The target is an HTH merR-type domain-containing protein, or possibly one domain of it: MYTFDDVIQELDFVISLKTLKNWANKIEKLTDTRFVRKYEKNTTGRSYGYKVFSFDQIEQFKKLVFMREQNISLEKAILSAFLSNEEKEQMETIEIRKKEYEEFRNDTKQLIKLAKKVLEENEQLKSKILSIEEMVKNKQAAT

The starting binder is an antibody Fv: VH: QVQLVQSGAEVKKPGASVKVSCKASGYTFTKYGMSWVRQAPGQGLEWMGVIYPGGNTLYAQKLQGRVTMTTDTSTSTAYMELRSLRSDDTAVYYCARRGKGSLDVWGQGTTVTVSS VL: DIQMTQSPSSLSASVGDRVTITCRASEDLDGYPSWYQQKPGKAPKLLIYATDNLETGVPSRFSGSGSGTDFTLTISSLQPEDFATYYCQQNFLRGTFGQGTKLEIK

Folding the sequences together gives this model.
Amino acid sequence: MYTFDDVIQELDFVISLKTLKNWANKIEKLTDTRFVRKYEKNTTGRSYGYKVFSFDQIEQFKKLVFMREQNISLEKAILSAFLSNEEKEQMETIEIRKKEYEEFRNDTKQLIKLAKKVLEENEQLKSKILSIEEMVKNKQAAT
Amino acid sequence: QVQLVQSGAEVKKPGASVKVSCKASGYTFTKYGMSWVRQAPGQGLEWMGVIYPGGNTLYAQKLQGRVTMTTDTSTSTAYMELRSLRSDDTAVYYCARRGKGSLDVWGQGTTVTVSS
Amino acid sequence: DIQMTQSPSSLSASVGDRVTITCRASEDLDGYPSWYQQKPGKAPKLLIYATDNLETGVPSRFSGSGSGTDFTLTISSLQPEDFATYYCQQNFLRGTFGQGTKLEIK
Repeated sequence: MYTFDDVIQELDFVISLKTLKNWANKIEKLTDTRFVRKYEKNTTGRSYGYKVFSFDQIEQFKKLVFMREQNISLEKAILSAFLSNEEKEQMETIEIRKKEYEEFRNDTKQLIKLAKKVLEENEQLKSKILSIEEMVKNKQAAT
Repeated sequence: QVQLVQSGAEVKKPGASVKVSCKASGYTFTKYGMSWVRQAPGQGLEWMGVIYPGGNTLYAQKLQGRVTMTTDTSTSTAYMELRSLRSDDTAVYYCARRGKGSLDVWGQGTTVTVSS
Repeated sequence: DIQMTQSPSSLSASVGDRVTITCRASEDLDGYPSWYQQKPGKAPKLLIYATDNLETGVPSRFSGSGSGTDFTLTISSLQPEDFATYYCQQNFLRGTFGQGTKLEIK
């Protein structure tokens, strides 16, 4: 298992220790990843915990840094590097449902636009029918 | 021995383009990004941009649209092209390898003079 | 973009003096600051990476420190060869240099 300082060296100091700690916390908030903690006593006898990381997790941090260097947002990069396959499948399903709702909303807007157009044409036809009825009525009265 | 060797000095007219090369040796070229930094006469260092492993780039905002950074991995050479040159582009241009979260190895510099 | 502000812009000191150059970032850095020395007519050279780590071949009289947005470069006993301009930098995503500090030796 590797410490924060080990991860910093493996990342070639591209990000600071403070940033790595913030990223580790955010990973646990955004994904099901939970980092292993070790507990030791300080000089006053109180127990304190610190996170440790596997080699595979170091590779995930490398991927995260790479994506940040591609100007990808931290949240998207975390989701890409640290979501499990199961979590990714769940998020893809949610995104498909969001796309379906957006398509439905757009379809509804098009239907409303079409309905307004049909109503306008109906009013124009009614006006034409009334005009023709008046013309027919006038011809009949002359006769 | 890690070394970056740049192309020679250039004199250009306003509106022209310049392309500076940076030949790397002594390390695995594809493992490190390459940054470009310039320094106008009597002025400080100005970061221009970086090309990362894999070819993605990030440029200083003031240079966006005028600069292109590329690499040729077969020759371990990085290139920086600056277009639509102005007199205030007169500077020494450096390539520098991105290592240790820093610019750890520098080229010798290439003087580019833009004058009418 | 992050701004890096150095102070002083120049200073003059005697051989043997303790010299401190400061660098302030406009916001917390995602990376570490680094320090460079540049002598006239030469390329810059990395002195300190990751706030306080000496690059190979840099004399131990150089040291770095700092946290948050405030960083310092210290030369504990100034030598004649330390006449140069010093720059701080942050280098995560779009890099930013400080404006430089010219050190003149009396």

Every structure and binding outcome described here is computed rather than measured. Residues are numbered sequentially along each chain, not by an antibody scheme.

The site spans two stretches of the target. One runs from Ile8 through a loop, Asp12 to Ser16, into a helix carrying Leu17, Lys18, Thr19 and Trp23. The other includes helical Val65, Phe66, Arg68, Glu69 and Gln70, followed by Asn71.

At the start, light-chain Asp30, Tyr32, Tyr49, Ala50 and Phe92 line the target loop, while light-chain Asp28 pairs with target Lys18. Heavy-chain Lys100 and Gly101 hydrogen-bond to target Asp12, and heavy-chain Tyr52 and Arg98 meet target Glu69. Each variant is made from, and compared with, the best design so far, called the parent.

What happens with heavy-chain Y52T and light-chain D28Y? The variant ranks far worse. In the parent, the CDR-H2 tyrosine rests against target Glu69, and the CDR-L1 aspartate forms a salt bridge with target Lys18. The variant cannot be placed reliably, so its contacts are unknown. Losing the ring, the charge or both may be responsible.

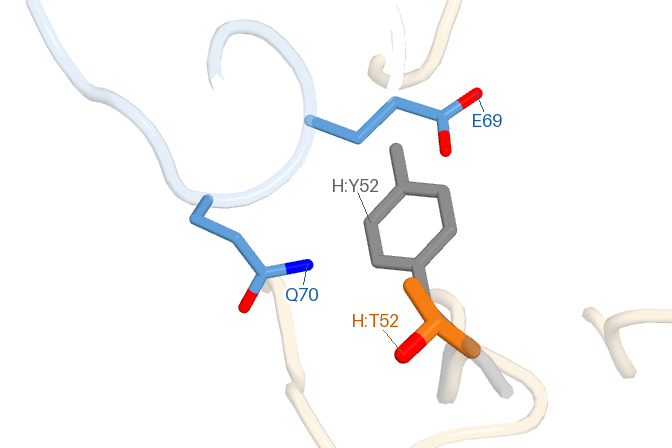
Heavy-chain Y52T overlaid on the parent's pose near target Glu69 and Gln70, with the old side chain gray, the new one orange and target residues blue. These views use one predicted model apiece and draw its polar contacts as dashes; some don't hold up in repeat predictions, and the text doesn't count them.

How do light-chain D30E and L93P fare? They are computed to be favorable, and this variant becomes the parent. In CDR-L1, Glu30 keeps the backbone hydrogen bonds to target Ser16 and Thr19 and adds a salt bridge to Arg68. In CDR-L3, proline only grazes target Glu69, where leucine had packed, but neighboring light-chain Phe92 gains contact with target Val65, Arg68 and Glu69. Either the charge pair or the broader packing could explain the gain.

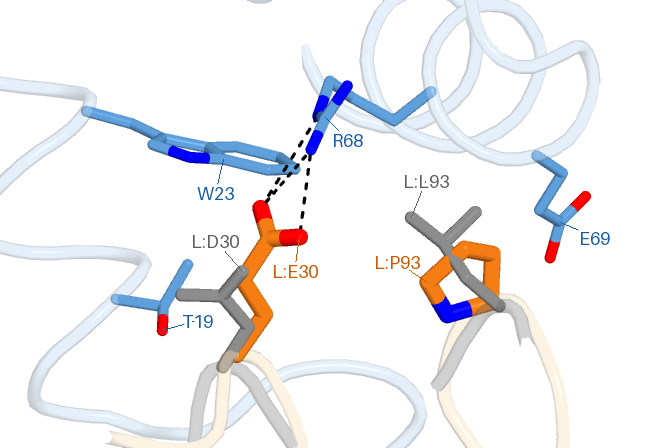
Light-chain D30E and L93P with target Thr19, Trp23, Arg68 and Glu69.

What about heavy-chain R98E with light-chain F92M? The calculation strongly disfavors the pair and gives no dependable binding geometry. The CDR-H3 arginine formed a salt bridge with target Glu69, which a glutamate would be expected to repel. Methionine also replaces a rigid ring that spanned both stretches of the site, so both changes are plausible causes.

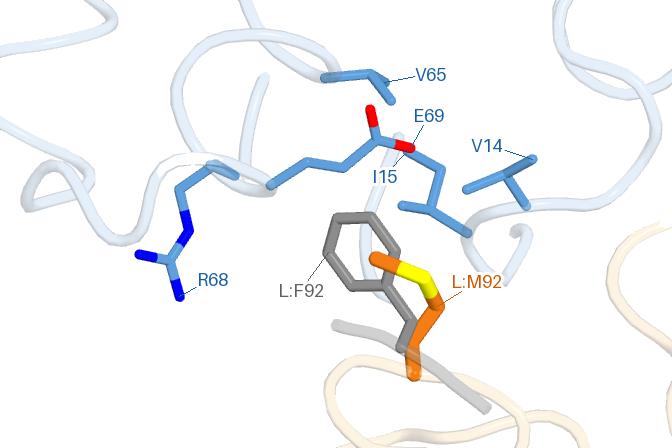
Light-chain F92M overlaid on the parent's pose, with target Val14, Ile15, Val65, Arg68 and Glu69.

What follows from light-chain E30D and Y32F? The modelled interaction gets much weaker. Asp30 keeps the backbone bonds, adds contact with target Thr19 and here also reaches target Arg68. Phe32 still lies against target Phe13, Ile15 and Ser16 and now meets Ile8, but without a hydroxyl it loses the hydrogen bond to the target's Leu17 backbone. That bond is the likeliest explanation, although the changes are not separated.

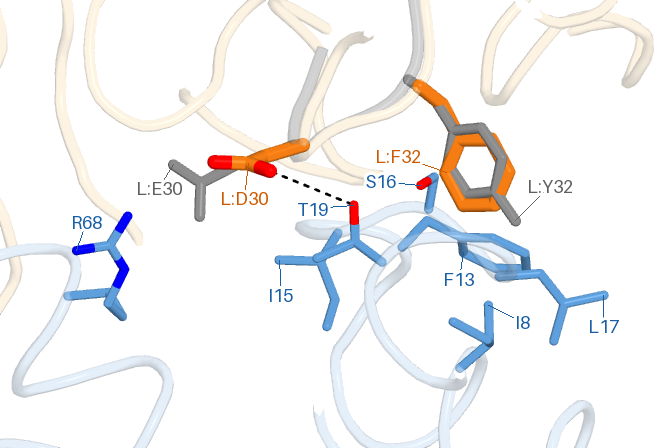
Light-chain E30D and Y32F with target Phe13, Ser16, Leu17, Thr19 and Arg68.

How does heavy-chain G99R combine with light-chain Y49M? The combination is predicted to be strongly deleterious. The framework tyrosine leaned on target Phe13, whereas methionine finds no lasting contact. Arginine, like the glycine before it, hardly reaches target Asp12, and nearby heavy-chain Gly101 loses its backbone bond to that residue. The cost may come from lost aromatic packing, a disturbed CDR-H3 or both.

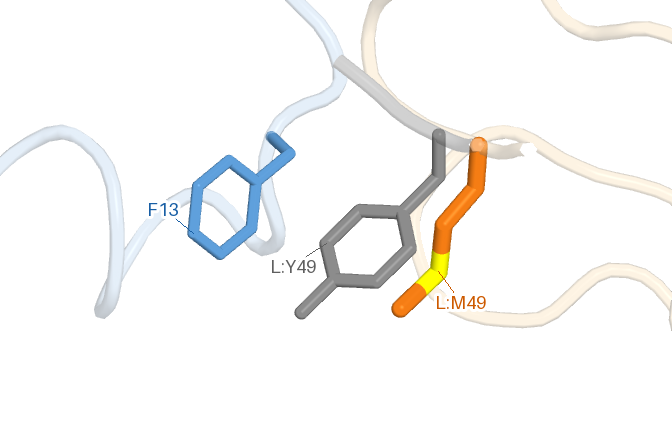
Light-chain Y49M beside target Phe13.

What do heavy-chain L58N and light-chain N53K do? This variant ranks better, and both changes are carried forward. In CDR-H2, leucine only brushed target Glu69, while the asparagine amide hydrogen-bonds to its backbone. In CDR-L2, an asparagine with no regular partner gives way to a lysine that lies against target Phe13, as its long side chain is well suited to do. Each change adds a contact, so neither gets sole credit.

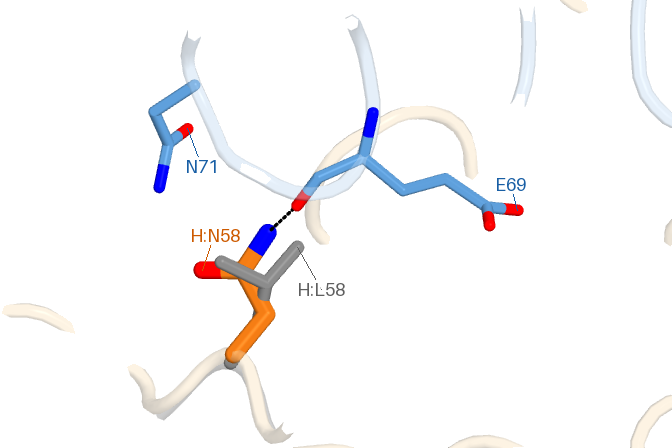
Heavy-chain L58N with target Glu69 and Asn71.

Where do heavy-chain Y52F and G99A lead? They are predicted to be neutral, and the parent stays. Phenylalanine covers target Glu69 as tyrosine did, suggesting that this hydroxyl is dispensable, and alanine remains at the fringe of target Asp12. Heavy-chain Asn58 gains a hydrogen bond to target Asn71 and light-chain Phe92 meets target Trp23, without evident benefit.

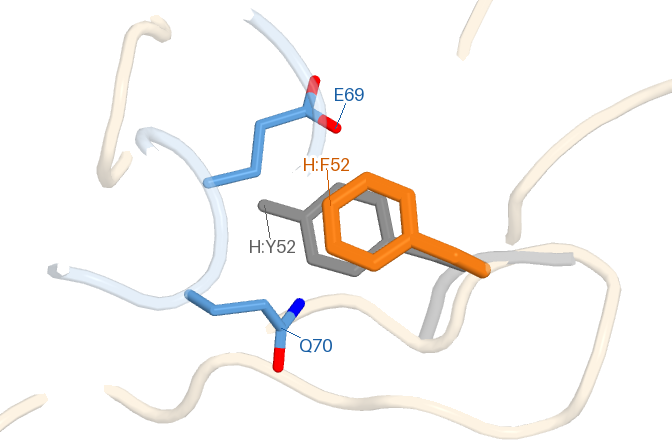
Heavy-chain Y52F with target Glu69 and Gln70.

What is the effect of heavy-chain R98H and light-chain K53Y? The result is computed to be highly unfavorable. Arginine touched target Val14 and paired with Glu69, but the shorter, mostly uncharged histidine does neither. Tyrosine preserves the lysine's contact with target Phe13. The contacts therefore point toward the missing arginine, without clearing the tyrosine.

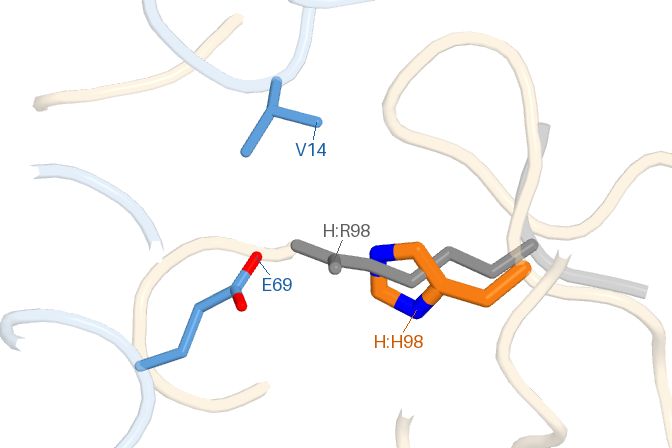
Heavy-chain R98H with target Val14 and Glu69.

How does the design respond to light-chain E30G and F92I? It ranks far worse, and its position on the target is uncertain. Glycine removes the carboxylate that paired with target Arg68 and may loosen the backbone that bonded to target Ser16 and Thr19. Isoleucine lacks the broad face that phenylalanine presented to the target's loop and helix.

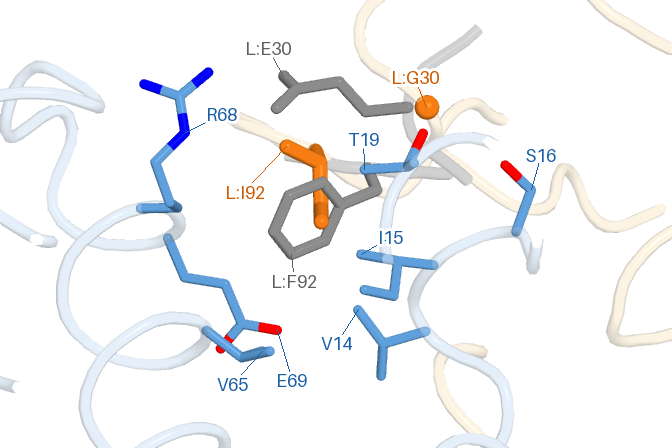
Light-chain E30G and F92I with target Val14, Ser16, Thr19, Val65 and Arg68.

What comes of heavy-chain G33S and G99A? The modelled interaction is about the same, and neither change is kept. Position 33 in CDR-H1 has no persistent target contact as glycine or serine, and position 99 still only skims target Asp12. Small side chains seem to be tolerated at these peripheral positions.

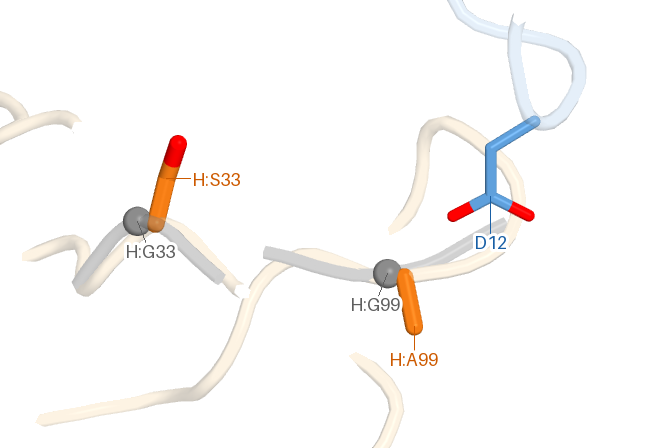
Heavy-chain G33S and G99A with target Asp12.

And heavy-chain Y32E with light-chain G31S? The calculation shows no clear preference, so the parent stands. The CDR-H1 tyrosine made only marginal contact with target Asp12. Glutamate puts a like charge nearby with no apparent penalty, perhaps because solvent screens it. In CDR-L1, serine sits as lightly against target Val14, Ile15 and Ser16 as glycine did.

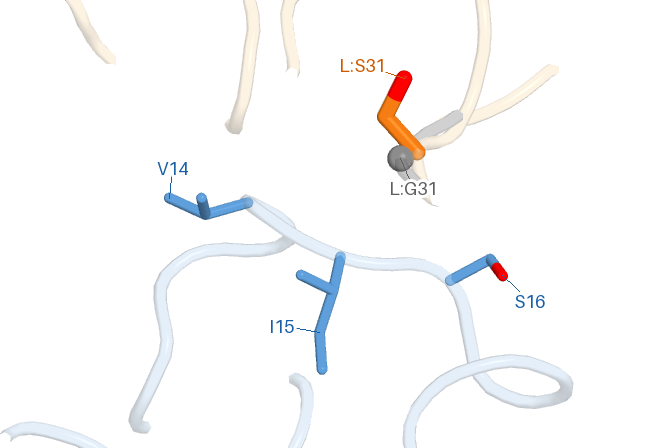
Light-chain G31S with target Val14, Ile15 and Ser16.

How do heavy-chain K100T and light-chain G31Q compare with the parent? They are strongly disfavored by the calculation, and no trustworthy complex emerges. The lysine bonded to target Asp12 through its backbone, which threonine could also supply, and the glycine scarcely met the target loop. The old contacts do not explain the result, though crowding or altered loop shapes might.

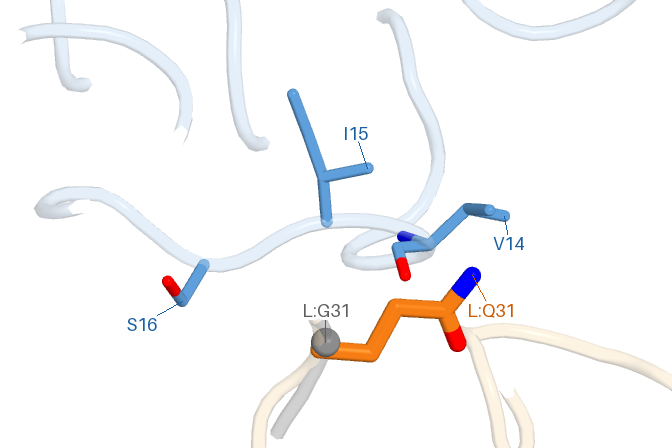
Light-chain G31Q overlaid on the parent's pose, with target Val14, Ile15 and Ser16.

What if heavy-chain Y52E accompanies light-chain F92I? The modelled interaction becomes far weaker. A negative charge now sits beside target Glu69 in place of a ring. Isoleucine retains contact with target Val14 and Arg68 but gives up Ile15, Val65 and Glu69. Repulsion and reduced packing probably both contribute, and new light-chain contacts with target Thr19 and Asn71 do not compensate.

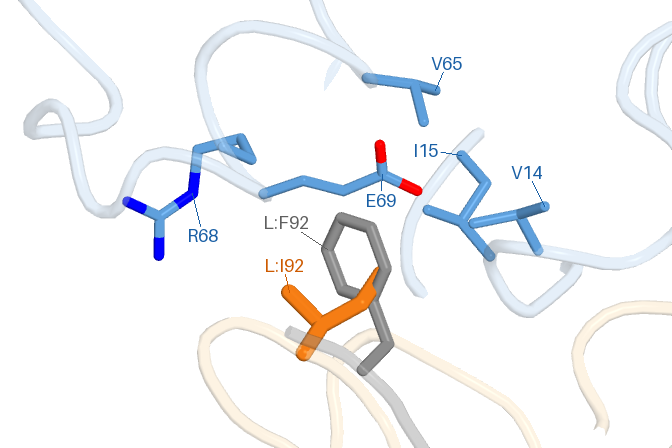
Light-chain F92I with target Val14, Ile15, Val65, Arg68 and Glu69.

How do heavy-chain Y52Q and light-chain G31P turn out? The pair is predicted to be highly deleterious, with the binding arrangement unresolved. Glutamine removes the ring next to target Glu69. Proline restricts the backbone between light-chain Glu30 and Tyr32, which could upset their hydrogen bonds to the target.

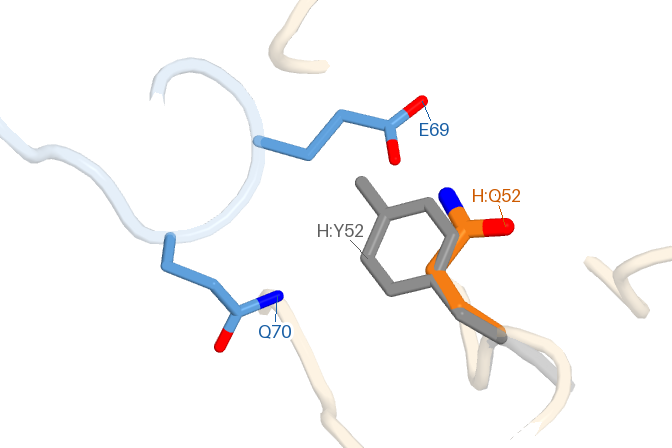
Heavy-chain Y52Q overlaid on the parent's pose, with target Glu69 and Gln70.

What results from heavy-chain Y32I and G101A? The variant ranks worse. Isoleucine drops the tyrosine's faint contact with target Asp12. Alanine gains contact with target Val14 but loses the glycine's backbone-to-backbone hydrogen bond with Asp12. This suggests that the added methyl group is a poor trade for that bond, though Y32I may share the cost.

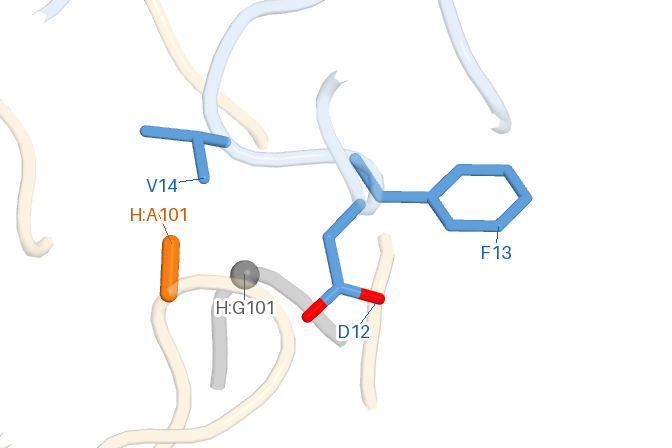
Heavy-chain G101A with target Asp12, Phe13 and Val14.

What does pairing heavy-chain G99K with light-chain K53Y do? It is computed to be very unfavorable. The new lysine engages target Asp12 no more than glycine did. The new tyrosine only grazes target Phe13, and light-chain Tyr49 loses its hold on that ring as well. Poorer packing around Phe13 is a reasonable explanation, whichever change causes it.

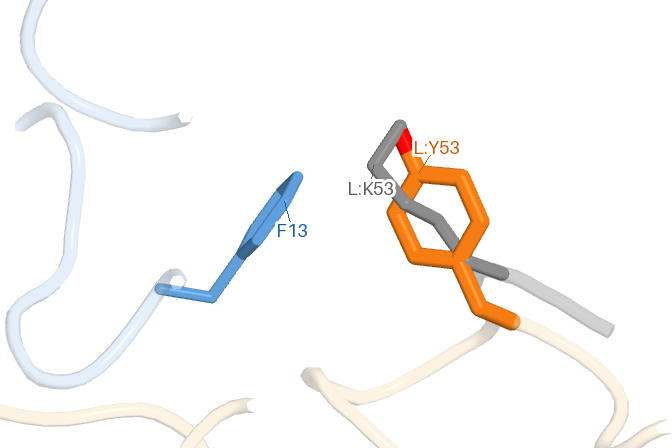
Light-chain K53Y beside target Phe13.

How does heavy-chain Y52Q fare with light-chain A50S? This variant ranks far worse. Glutamine exchanges ring packing for a hydrogen bond to target Glu69. In CDR-L2, the more polar serine keeps little of alanine's contact with target Phe13, and light-chain Tyr49 also disengages from it. The new bond apparently cannot make up for the lost packing.

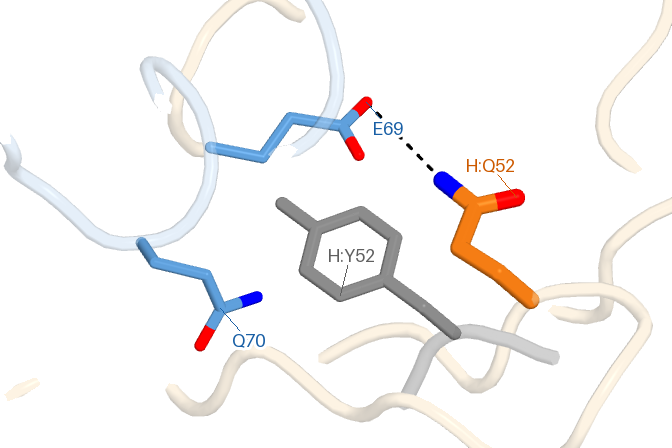
Heavy-chain Y52Q with target Glu69 and Gln70.

The best design overall carries heavy-chain L58N and light-chain D30E, N53K and L93P. It ranks far better than the start, and its interface is predicted with confidence.

Its sequence is: VH: QVQLVQSGAEVKKPGASVKVSCKASGYTFTKYGMSWVRQAPGQGLEWMGVIYPGGNTNYAQKLQGRVTMTTDTSTSTAYMELRSLRSDDTAVYYCARRGKGSLDVWGQGTTVTVSS VL: DIQMTQSPSSLSASVGDRVTITCRASEDLEGYPSWYQQKPGKAPKLLIYATDKLETGVPSRFSGSGSGTDFTLTISSLQPEDFATYYCQQNFPRGTFGQGTKLEIK

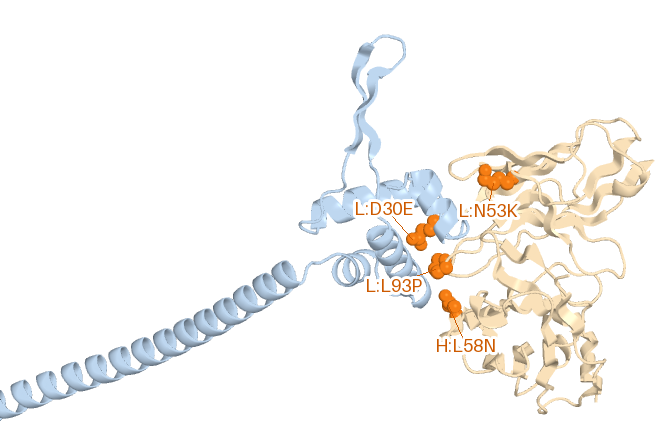
The whole final complex, with the target pale blue, the binder pale orange and side chains that differ from the start as orange spheres.

For this target, the predictions favor a binder that grips the Asp12 to Ser16 loop together with the helix around Glu69. Because the changes came in pairs, preferences at single positions are inferences. Target Phe13 is best surrounded by light-chain Tyr49, Ala50 and Lys53. Aromatic rings are favored at light-chain 92, bridging loop and helix, and at heavy-chain 52, where tyrosine or phenylalanine serves. Light-chain 32 appears to need tyrosine, whose hydroxyl can bond to the target backbone.

The favored charges complement the target: heavy-chain Arg98 faces Glu69, light-chain Asp28 faces Lys18, and light-chain Glu30 faces Arg68. Hydrogen bonds from heavy-chain Asn58, and from the backbones of heavy-chain Lys100 and Gly101 and light-chain Glu30, add to these anchors.

The calculations argue against removing those rings or charge pairs, placing an acid beside target Glu69, or thinning the packing around target Phe13. They also favor keeping glycine at heavy-chain 101 and small residues at heavy-chain 99 and light-chain 31, where alanine and serine respectively are tolerated, but longer side chains or proline appear only in disfavored variants.